The target is the RRM domain of yeast nucleoporin NUP53: NWDDHAIIIFGYPETIANSIILHFANFGEILEDFRVIKDFKKLNSKNMSKSPSLTAQKYPIYTGDGWVKLTYKSELSKSRALQENGIIMNGTLIGCVSYSPAALKQ

The starting binder is a nanobody: EVQLVESGGGLVQPGRSLTLSCAASGFTLSTYLVGWYRQAPGKQRELVALILDGATKYADSVKGRFTISRDNAKNSIYLQMNSLRPEDTALYYCAKLTRIIISGDESDVYYWGQGTQVTVSS

Backbone model:
Amino acid sequence: NWDDHAIIIFGYPETIANSIILHFANFGEILEDFRVIKDFKKLNSKNMSKSPSLTAQKYPIYTGDGWVKLTYKSELSKSRALQENGIIMNGTLIGCVSYSPAALKQ
Amino acid sequence: EVQLVESGGGLVQPGRSLTLSCAASGFTLSTYLVGWYRQAPGKQRELVALILDGATKYADSVKGRFTISRDNAKNSIYLQMNSLRPEDTALYYCAKLTRIIISGDESDVYYWGQGTQVTVSS
């Protein structure tokens, strides 16, 4: 048994990558720490409540031009997400397939 | 200067509807992950809804009842709240986020509005 329930999403232009990730976050908890913007510019604003926290070492982000790996906490969430294979988002056909580290080790 | 200003809160009866507005200044809303959080008395702030481009995400407790939307011309987001329940009573905050994956606490939020009160009571 293992807790890593991962998928690969692909086929989209990189300009909508964040929207793809947000959409897939509806199917369950995603373990990677994806960020929308880099927060390295220092802003003096008292309305800022918190600096971002980093948890990337536990679940490294794997992504490239038009593809991303997402790891769900539960197998049920992964199964729900896989049903999205072949959907159209913003005029783009989205591919979504299972990923398993065990399949890579052999 | 970045500002998020909420409006539209009030006292409403259960089963009724209310629309919240959040106007942003100092940045262009459409380029950031933004949305709504709420804080009931004695509880931590919790996610209600997020929007980025055409994608949305909702807390399970509000799915099917609440709808987030964006008007880029007005640099504003809205929360349409239907079928309101007493447990929806809270201070509602507009928020600009730093990450897509929500941990459920305040560390997800880069910048908060001041909040608008919604009270659902007979």

The site is a target helix, centred on Leu22, and the loop that follows it. The binder's CDR2 lies against the helix, while CDR3 makes backbone hydrogen bonds to the loop at Phe34 and Val36. Numbering runs sequentially along each chain and follows no antibody scheme. All structures and binding effects here are computed rather than measured.

## Position 55

Binder Ala55 rests against target Ser19 and Leu22. What does the added bulk of Ala55Trp do?

The mutant ranks lower, and the starting design remains the incumbent. No reliable pose emerges, perhaps because an indole ring cannot fit so close to the helix.

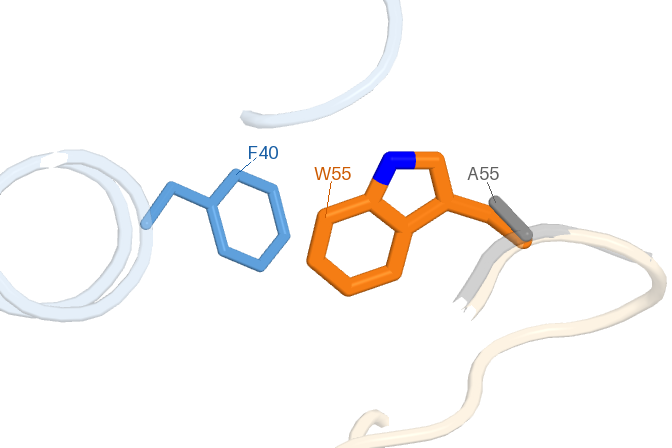
Ala55Trp is shown near target Phe40, with the old binder overlaid on the new pose, the old side chain gray, the new one orange and the target blue. Only one of the repeated predictions is pictured each time, with dashes for its possible hydrogen bonds; the text goes by what most predictions agree on, which may be fewer bonds.

## Positions 54, 98 and 100

Binder Gly54 has no steady contact, Thr98 pairs backbones with target Val36, and Ile100 meets target Asn18, Ile21, Leu22, Phe34 and Val36. How do Gly54Asn, Thr98Glu and Ile100Phe fare together?

Predicted binding is improved, and this mutant becomes the incumbent. The pose shifts: Asn54 hydrogen-bonds to target Asn90, Glu98 grazes target Lys38, and Phe100 lies against Asn18, Ile21, Leu22 and Phe34, while the backbone bonds to Phe34 and Val36 drop away. The ring may fill this largely hydrophobic patch better, but no substitution can be credited alone.

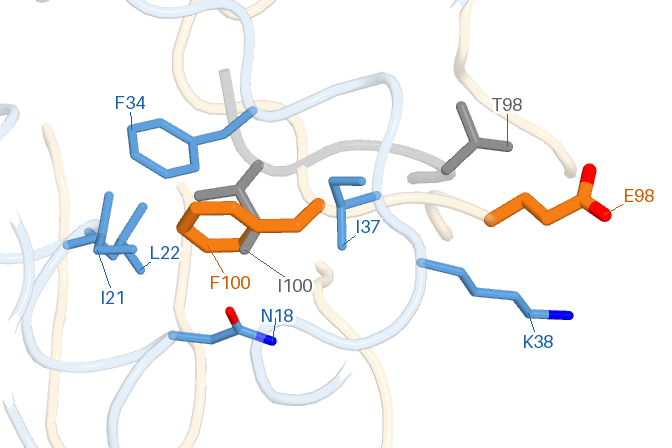
Ile100Phe and Thr98Glu are overlaid in the new pose beside target Asn18, Ile21, Leu22, Phe34 and Lys38.

## Positions 52, 55 and 56

Binder Leu52 touches target Asn18, Ala55 touches Ser19 and Leu22, and the Thr56 backbone bonds to Asn26. What follows from Leu52Ile, Ala55Ser and Thr56Gln?

The mutant ranks far lower and is dropped. It has no dependable pose, so contacts cannot explain the result, though a hydroxyl beside target Leu22 might be costly to bury.

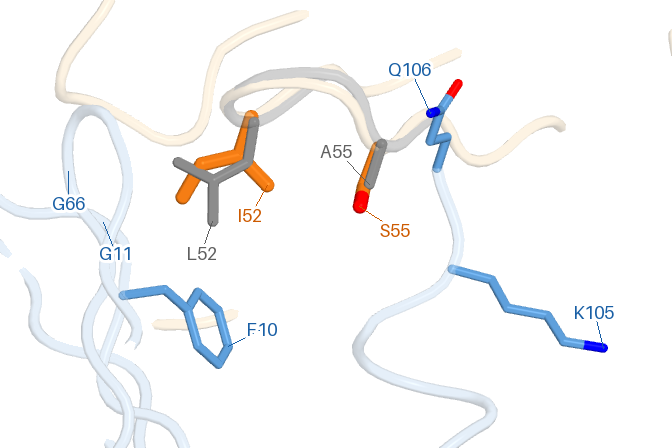
Leu52Ile and Ala55Ser are overlaid in the new pose near target Phe10, Gly11 and Gly66.

## Positions 52, 56 and 103

Binder Leu52 and Thr56 still meet target Asn18 and Asn26, while Ser103 has no steady partner. What if Leu52Ile and Thr56Gln come with Ser103Arg?

This set is predicted to strengthen binding greatly and is carried forward. Ile52 reaches target Leu22 and Val36 as well as Asn18, Gln56 keeps the backbone bond, and Arg103 forms a salt bridge with target Glu29. Both packing and charge pairing may help. The contrast with the previous mutant comes from keeping Ala55, adding Arg103, or both.

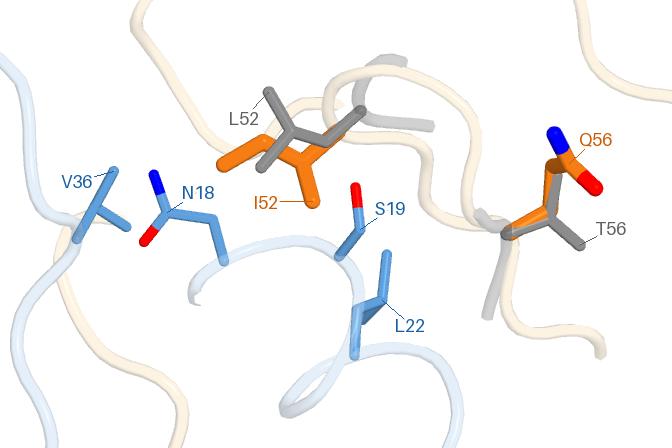
Leu52Ile and Thr56Gln appear with target Asn18, Ser19, Leu22 and Val36.

## Positions 58, 98 and 100

The binder's Tyr58 backbone bonds to target Asn26. Glu98 now makes a salt bridge with target Lys38, Phe100 also reaches Arg35 and Val36, and their backbone bonds to the loop are back. What comes of Tyr58Arg, Glu98Gln and Phe100Gln?

Predicted binding is sharply reduced, so the incumbent stays. The mutant cannot be placed with confidence, plausibly because neutral amides replace both a paired charge and a hydrophobic ring.

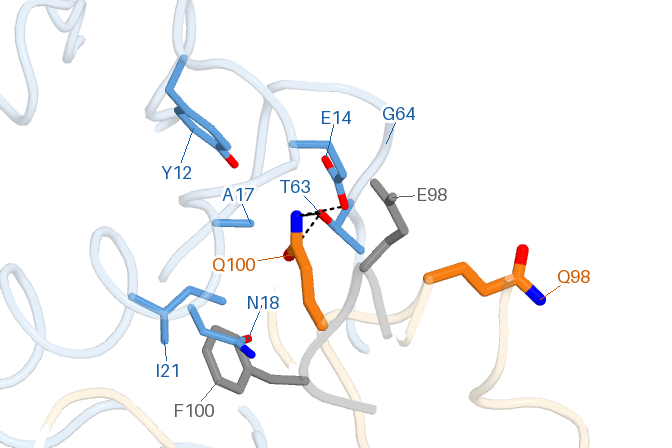
Phe100Gln and Glu98Gln are overlaid in the new pose near target Tyr12, Glu14, Asn18 and Ile21.

## Position 33

Leu33, in the binder's CDR1, sits against target Leu22 and Val36. How does Leu33Tyr compare?

It is expected to reduce affinity greatly and is not kept. No clear pose is found, suggesting that this aliphatic surface suits leucine better than a longer ring with a polar tip.

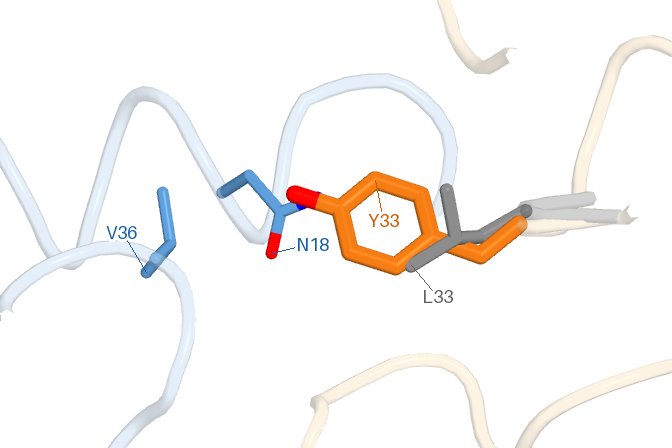
Leu33Tyr is overlaid in the new pose near target Asn18 and Val36.

## Positions 55, 58 and 100

Binder Ala55 and Tyr58 contact the target helix, and Phe100 spans helix and loop. Where do Ala55Phe, Tyr58Ser and Phe100Thr leave the design?

It ranks far lower than the incumbent, which stands. The binding mode is uncertain; crowding at 55 and lost packing at 100 are both possible causes.

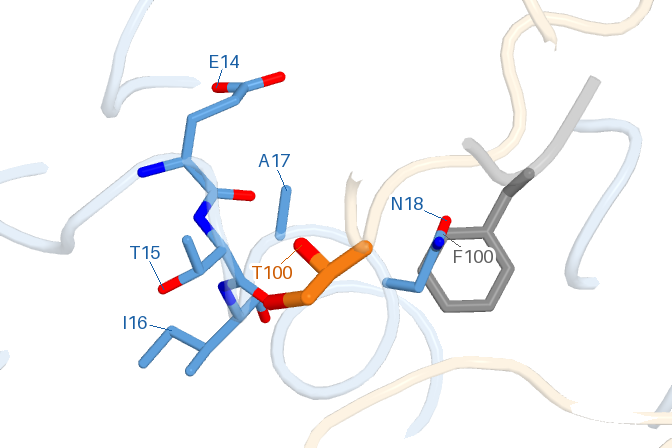
Phe100Thr is overlaid in the new pose near target Glu14 through Asn18.

## Position 100

Binder Phe100 presses on target Asn18, Ile21, Leu22, Phe34, Arg35 and Val36. What happens when Phe100Ile alone restores the starting residue?

The reversal is predicted to impair binding severely, so phenylalanine stays. Isoleucine keeps the backbone bond to target Phe34 but no longer packs against that residue. Elsewhere, binder Tyr32, Leu33 and Lys57 lose contacts while Ala55 and Lys63 gain some. In this background, the larger ring probably both fills the patch and seats the neighbouring loops.

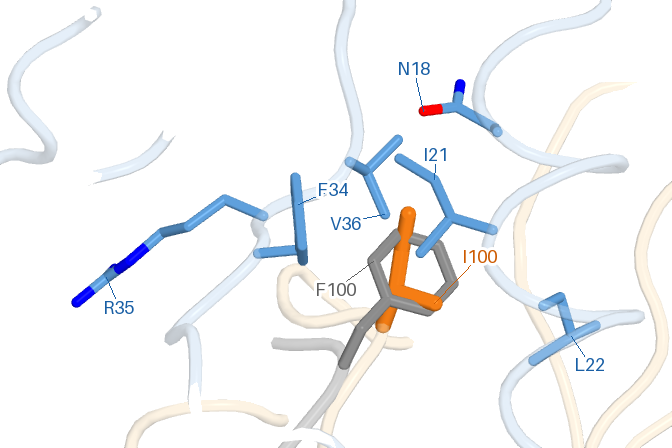
Phe100Ile appears with target Asn18, Ile21, Leu22, Phe34, Arg35 and Val36.

## Positions 32, 54 and 57

Binder Tyr32 touches target Lys38, Asn54 bonds to Asn90, and Lys57 lies along Leu22, Ala25 and Asn26. What is the effect of Tyr32Phe, Asn54Glu and Lys57Trp?

Predicted binding is essentially unchanged, and the incumbent is retained. Phe32 and Trp57 preserve the old contacts, including a hydrogen bond from 57 to the target's Ala25 backbone, while Glu54 only brushes Ser19 and Asn90. The Asn90 bond may be dispensable, unless other changes offset its loss.

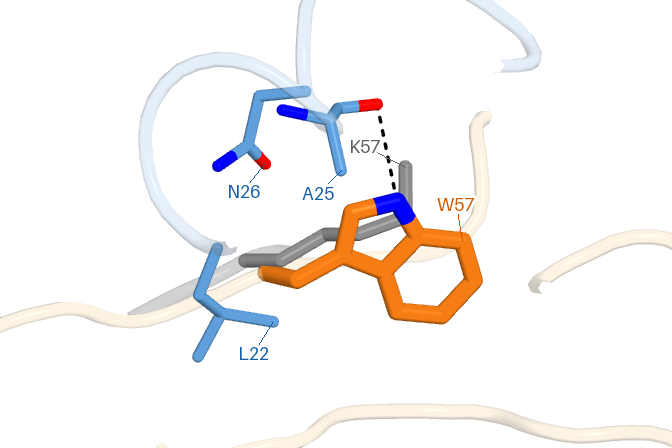
Lys57Trp appears with target Leu22, Ala25 and Asn26.

## Position 98

Binder Glu98 pairs its backbone with target Val36 and its charge with Lys38. Does Glu98Asp, shorter by one methylene, make a difference?

The mutant ranks far lower and is set aside. It lacks a trustworthy pose. Since the charge is the same, reach may matter, or aspartate may be less suited to the extended backbone pairing.

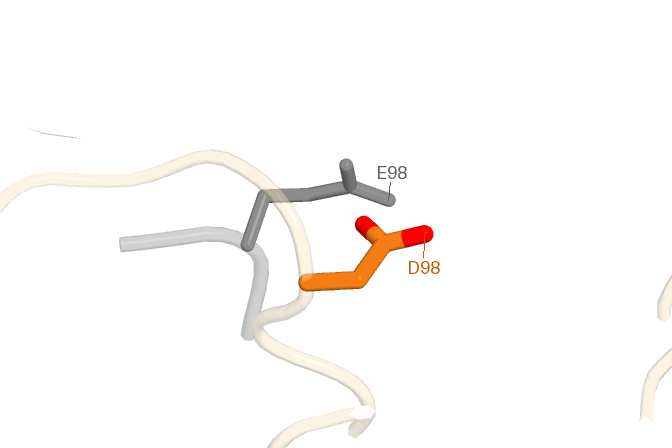
Glu98Asp is overlaid in the new pose, with no target residue close enough to draw.

## Positions 55, 57 and 98

Binder Ala55 and Lys57 both touch target Leu22, and Glu98 engages Val36 and Lys38. What do Ala55Tyr, Lys57Val and Glu98Gln bring?

They are predicted to weaken binding greatly, and none is kept. With no settled pose, bulk at 55, shorter reach at 57 and lost charge at 98 all remain candidate reasons.

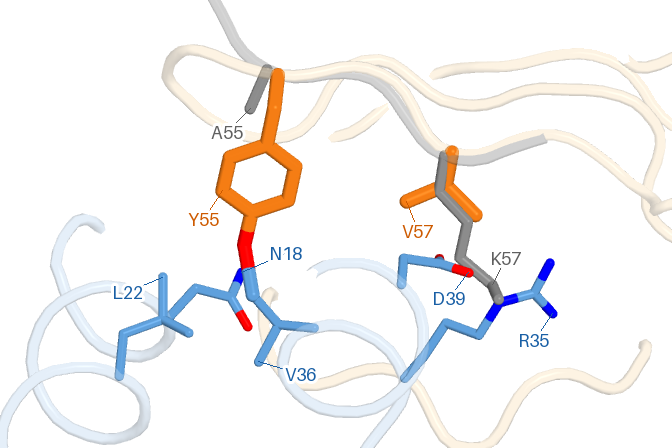
Lys57Val and Ala55Tyr are overlaid in the new pose near target Asn18, Leu22, Arg35 and Val36.

## Positions 51, 53 and 58

Binder Ile51 skims target Leu22, Asp53 skims Asn18 and Ser19, and Tyr58 bonds to Asn26 through its backbone. How does the design respond to Ile51Trp, Asp53Gln and Tyr58Gly?

Predicted binding is much reduced, leaving the incumbent in place. No convincing pose results. The old side chains contribute little direct contact, so the substitutions may instead disturb the shape of CDR2.

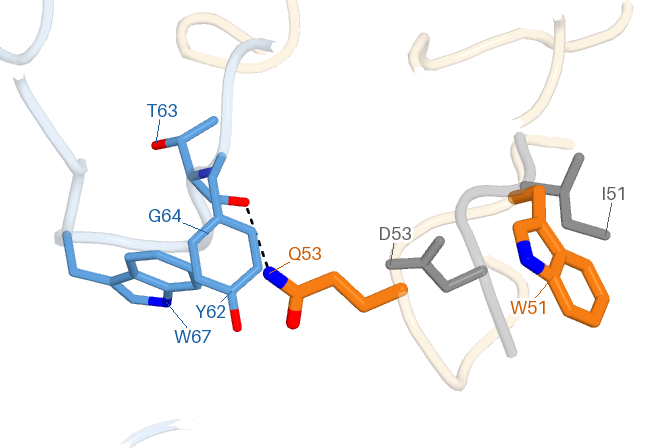
Asp53Gln and Ile51Trp are overlaid in the new pose near target Tyr62, Thr63, Gly64 and Trp67.

## Position 32

Binder Tyr32 leans on target Lys38. What happens when Tyr32Gly removes the side chain?

The mutant ranks slightly higher and becomes the incumbent. Gly32 makes no steady contact, and binder Lys96 now lies near the like-charged target Lys38. These contacts do not explain the small gain.

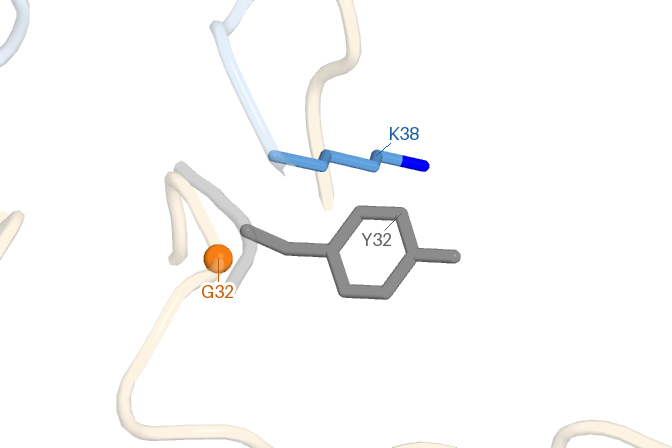
Tyr32Gly appears with target Lys38.

## Positions 57, 99 and 100

Binder Lys57 lines the target helix, Arg99 forms a salt bridge with target Asp33 while touching Arg35, and Phe100 covers the hydrophobic patch. What should we expect from Lys57Val, Arg99Glu and Phe100Met?

Together they are expected to reduce affinity steeply, and the incumbent holds. The pose is unresolved. Glutamate might suit target Arg35 yet repel Asp33, and lost packing at 57 or 100 could matter as much.

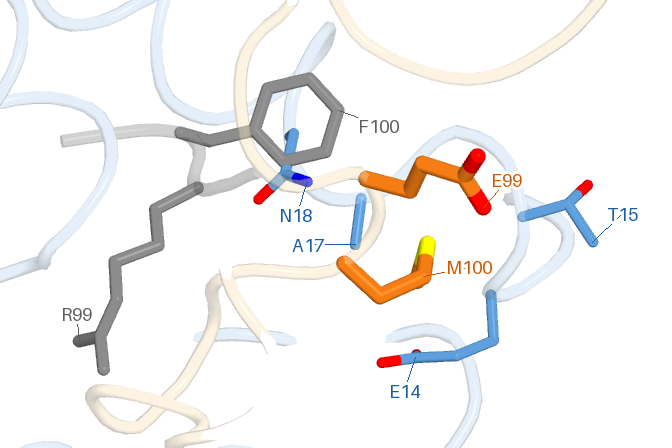
Phe100Met and Arg99Glu are overlaid in the new pose near target Glu14, Thr15, Ala17 and Asn18.

## Position 102

Binder Ile102 makes only glancing contact with target Leu22, Ala25 and Glu29. What does Ile102Met change?

Predicted binding stays about the same, and isoleucine is retained. Met102 settles against Ala25 and Glu29, but binder Ile101 loses its contact with target Glu32, possibly an even trade.

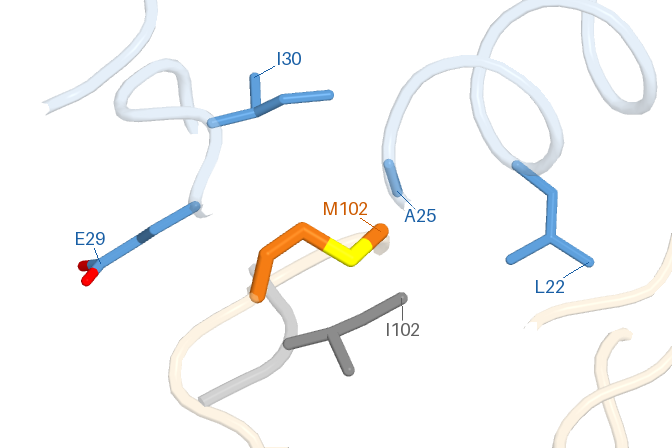
Ile102Met appears with target Leu22, Ala25, Glu29 and Ile30.

## What the target favors

The best design carries Tyr32Gly, Leu52Ile, Gly54Asn, Thr56Gln, Thr98Glu, Ile100Phe and Ser103Arg. It ranks far higher than the start and has a confidently predicted interface.

Its sequence is: EVQLVESGGGLVQPGRSLTLSCAASGFTLSTGLVGWYRQAPGKQRELVALIIDNAQKYADSVKGRFTISRDNAKNSIYLQMNSLRPEDTALYYCAKLERFIIRGDESDVYYWGQGTQVTVSS

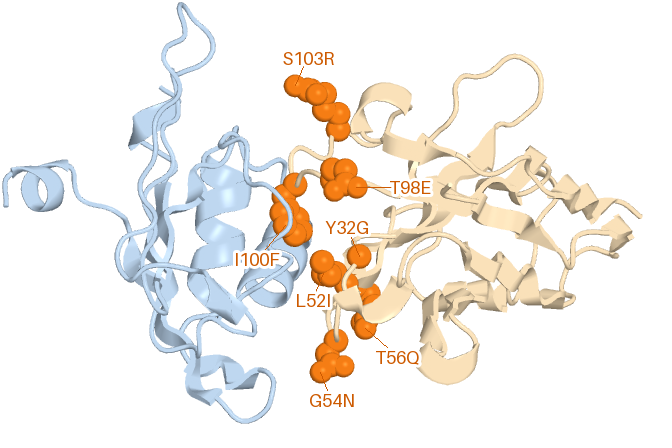
The final complex shows the target in pale blue, the binder in pale orange and the side chains that differ from the start as orange spheres.

The predictions favor a hydrophobic centre around target Leu22. Binder position 100 does best with phenylalanine spanning helix and loop, supported by aliphatic Leu33, Leu50 and Ile52 and a small Ala55. Position 57 appears to accept lysine or tryptophan, each able to lie along the helix and donate a hydrogen bond.

Around that centre, they favor backbone pairing with target Phe34 and Val36, together with complementary charges: binder Glu98 with target Lys38, Arg99 with Asp33, and Arg103 with Glu29. Of these charged positions, only 98 is tested alone.

They argue against tyrosine at binder position 33, tryptophan at 55, aspartate at 98 and isoleucine at 100. Other replacements at 55 and 100, valine at 57, glutamine at 98 and loss of Tyr58 also deserve caution, although that evidence comes only from combined substitutions.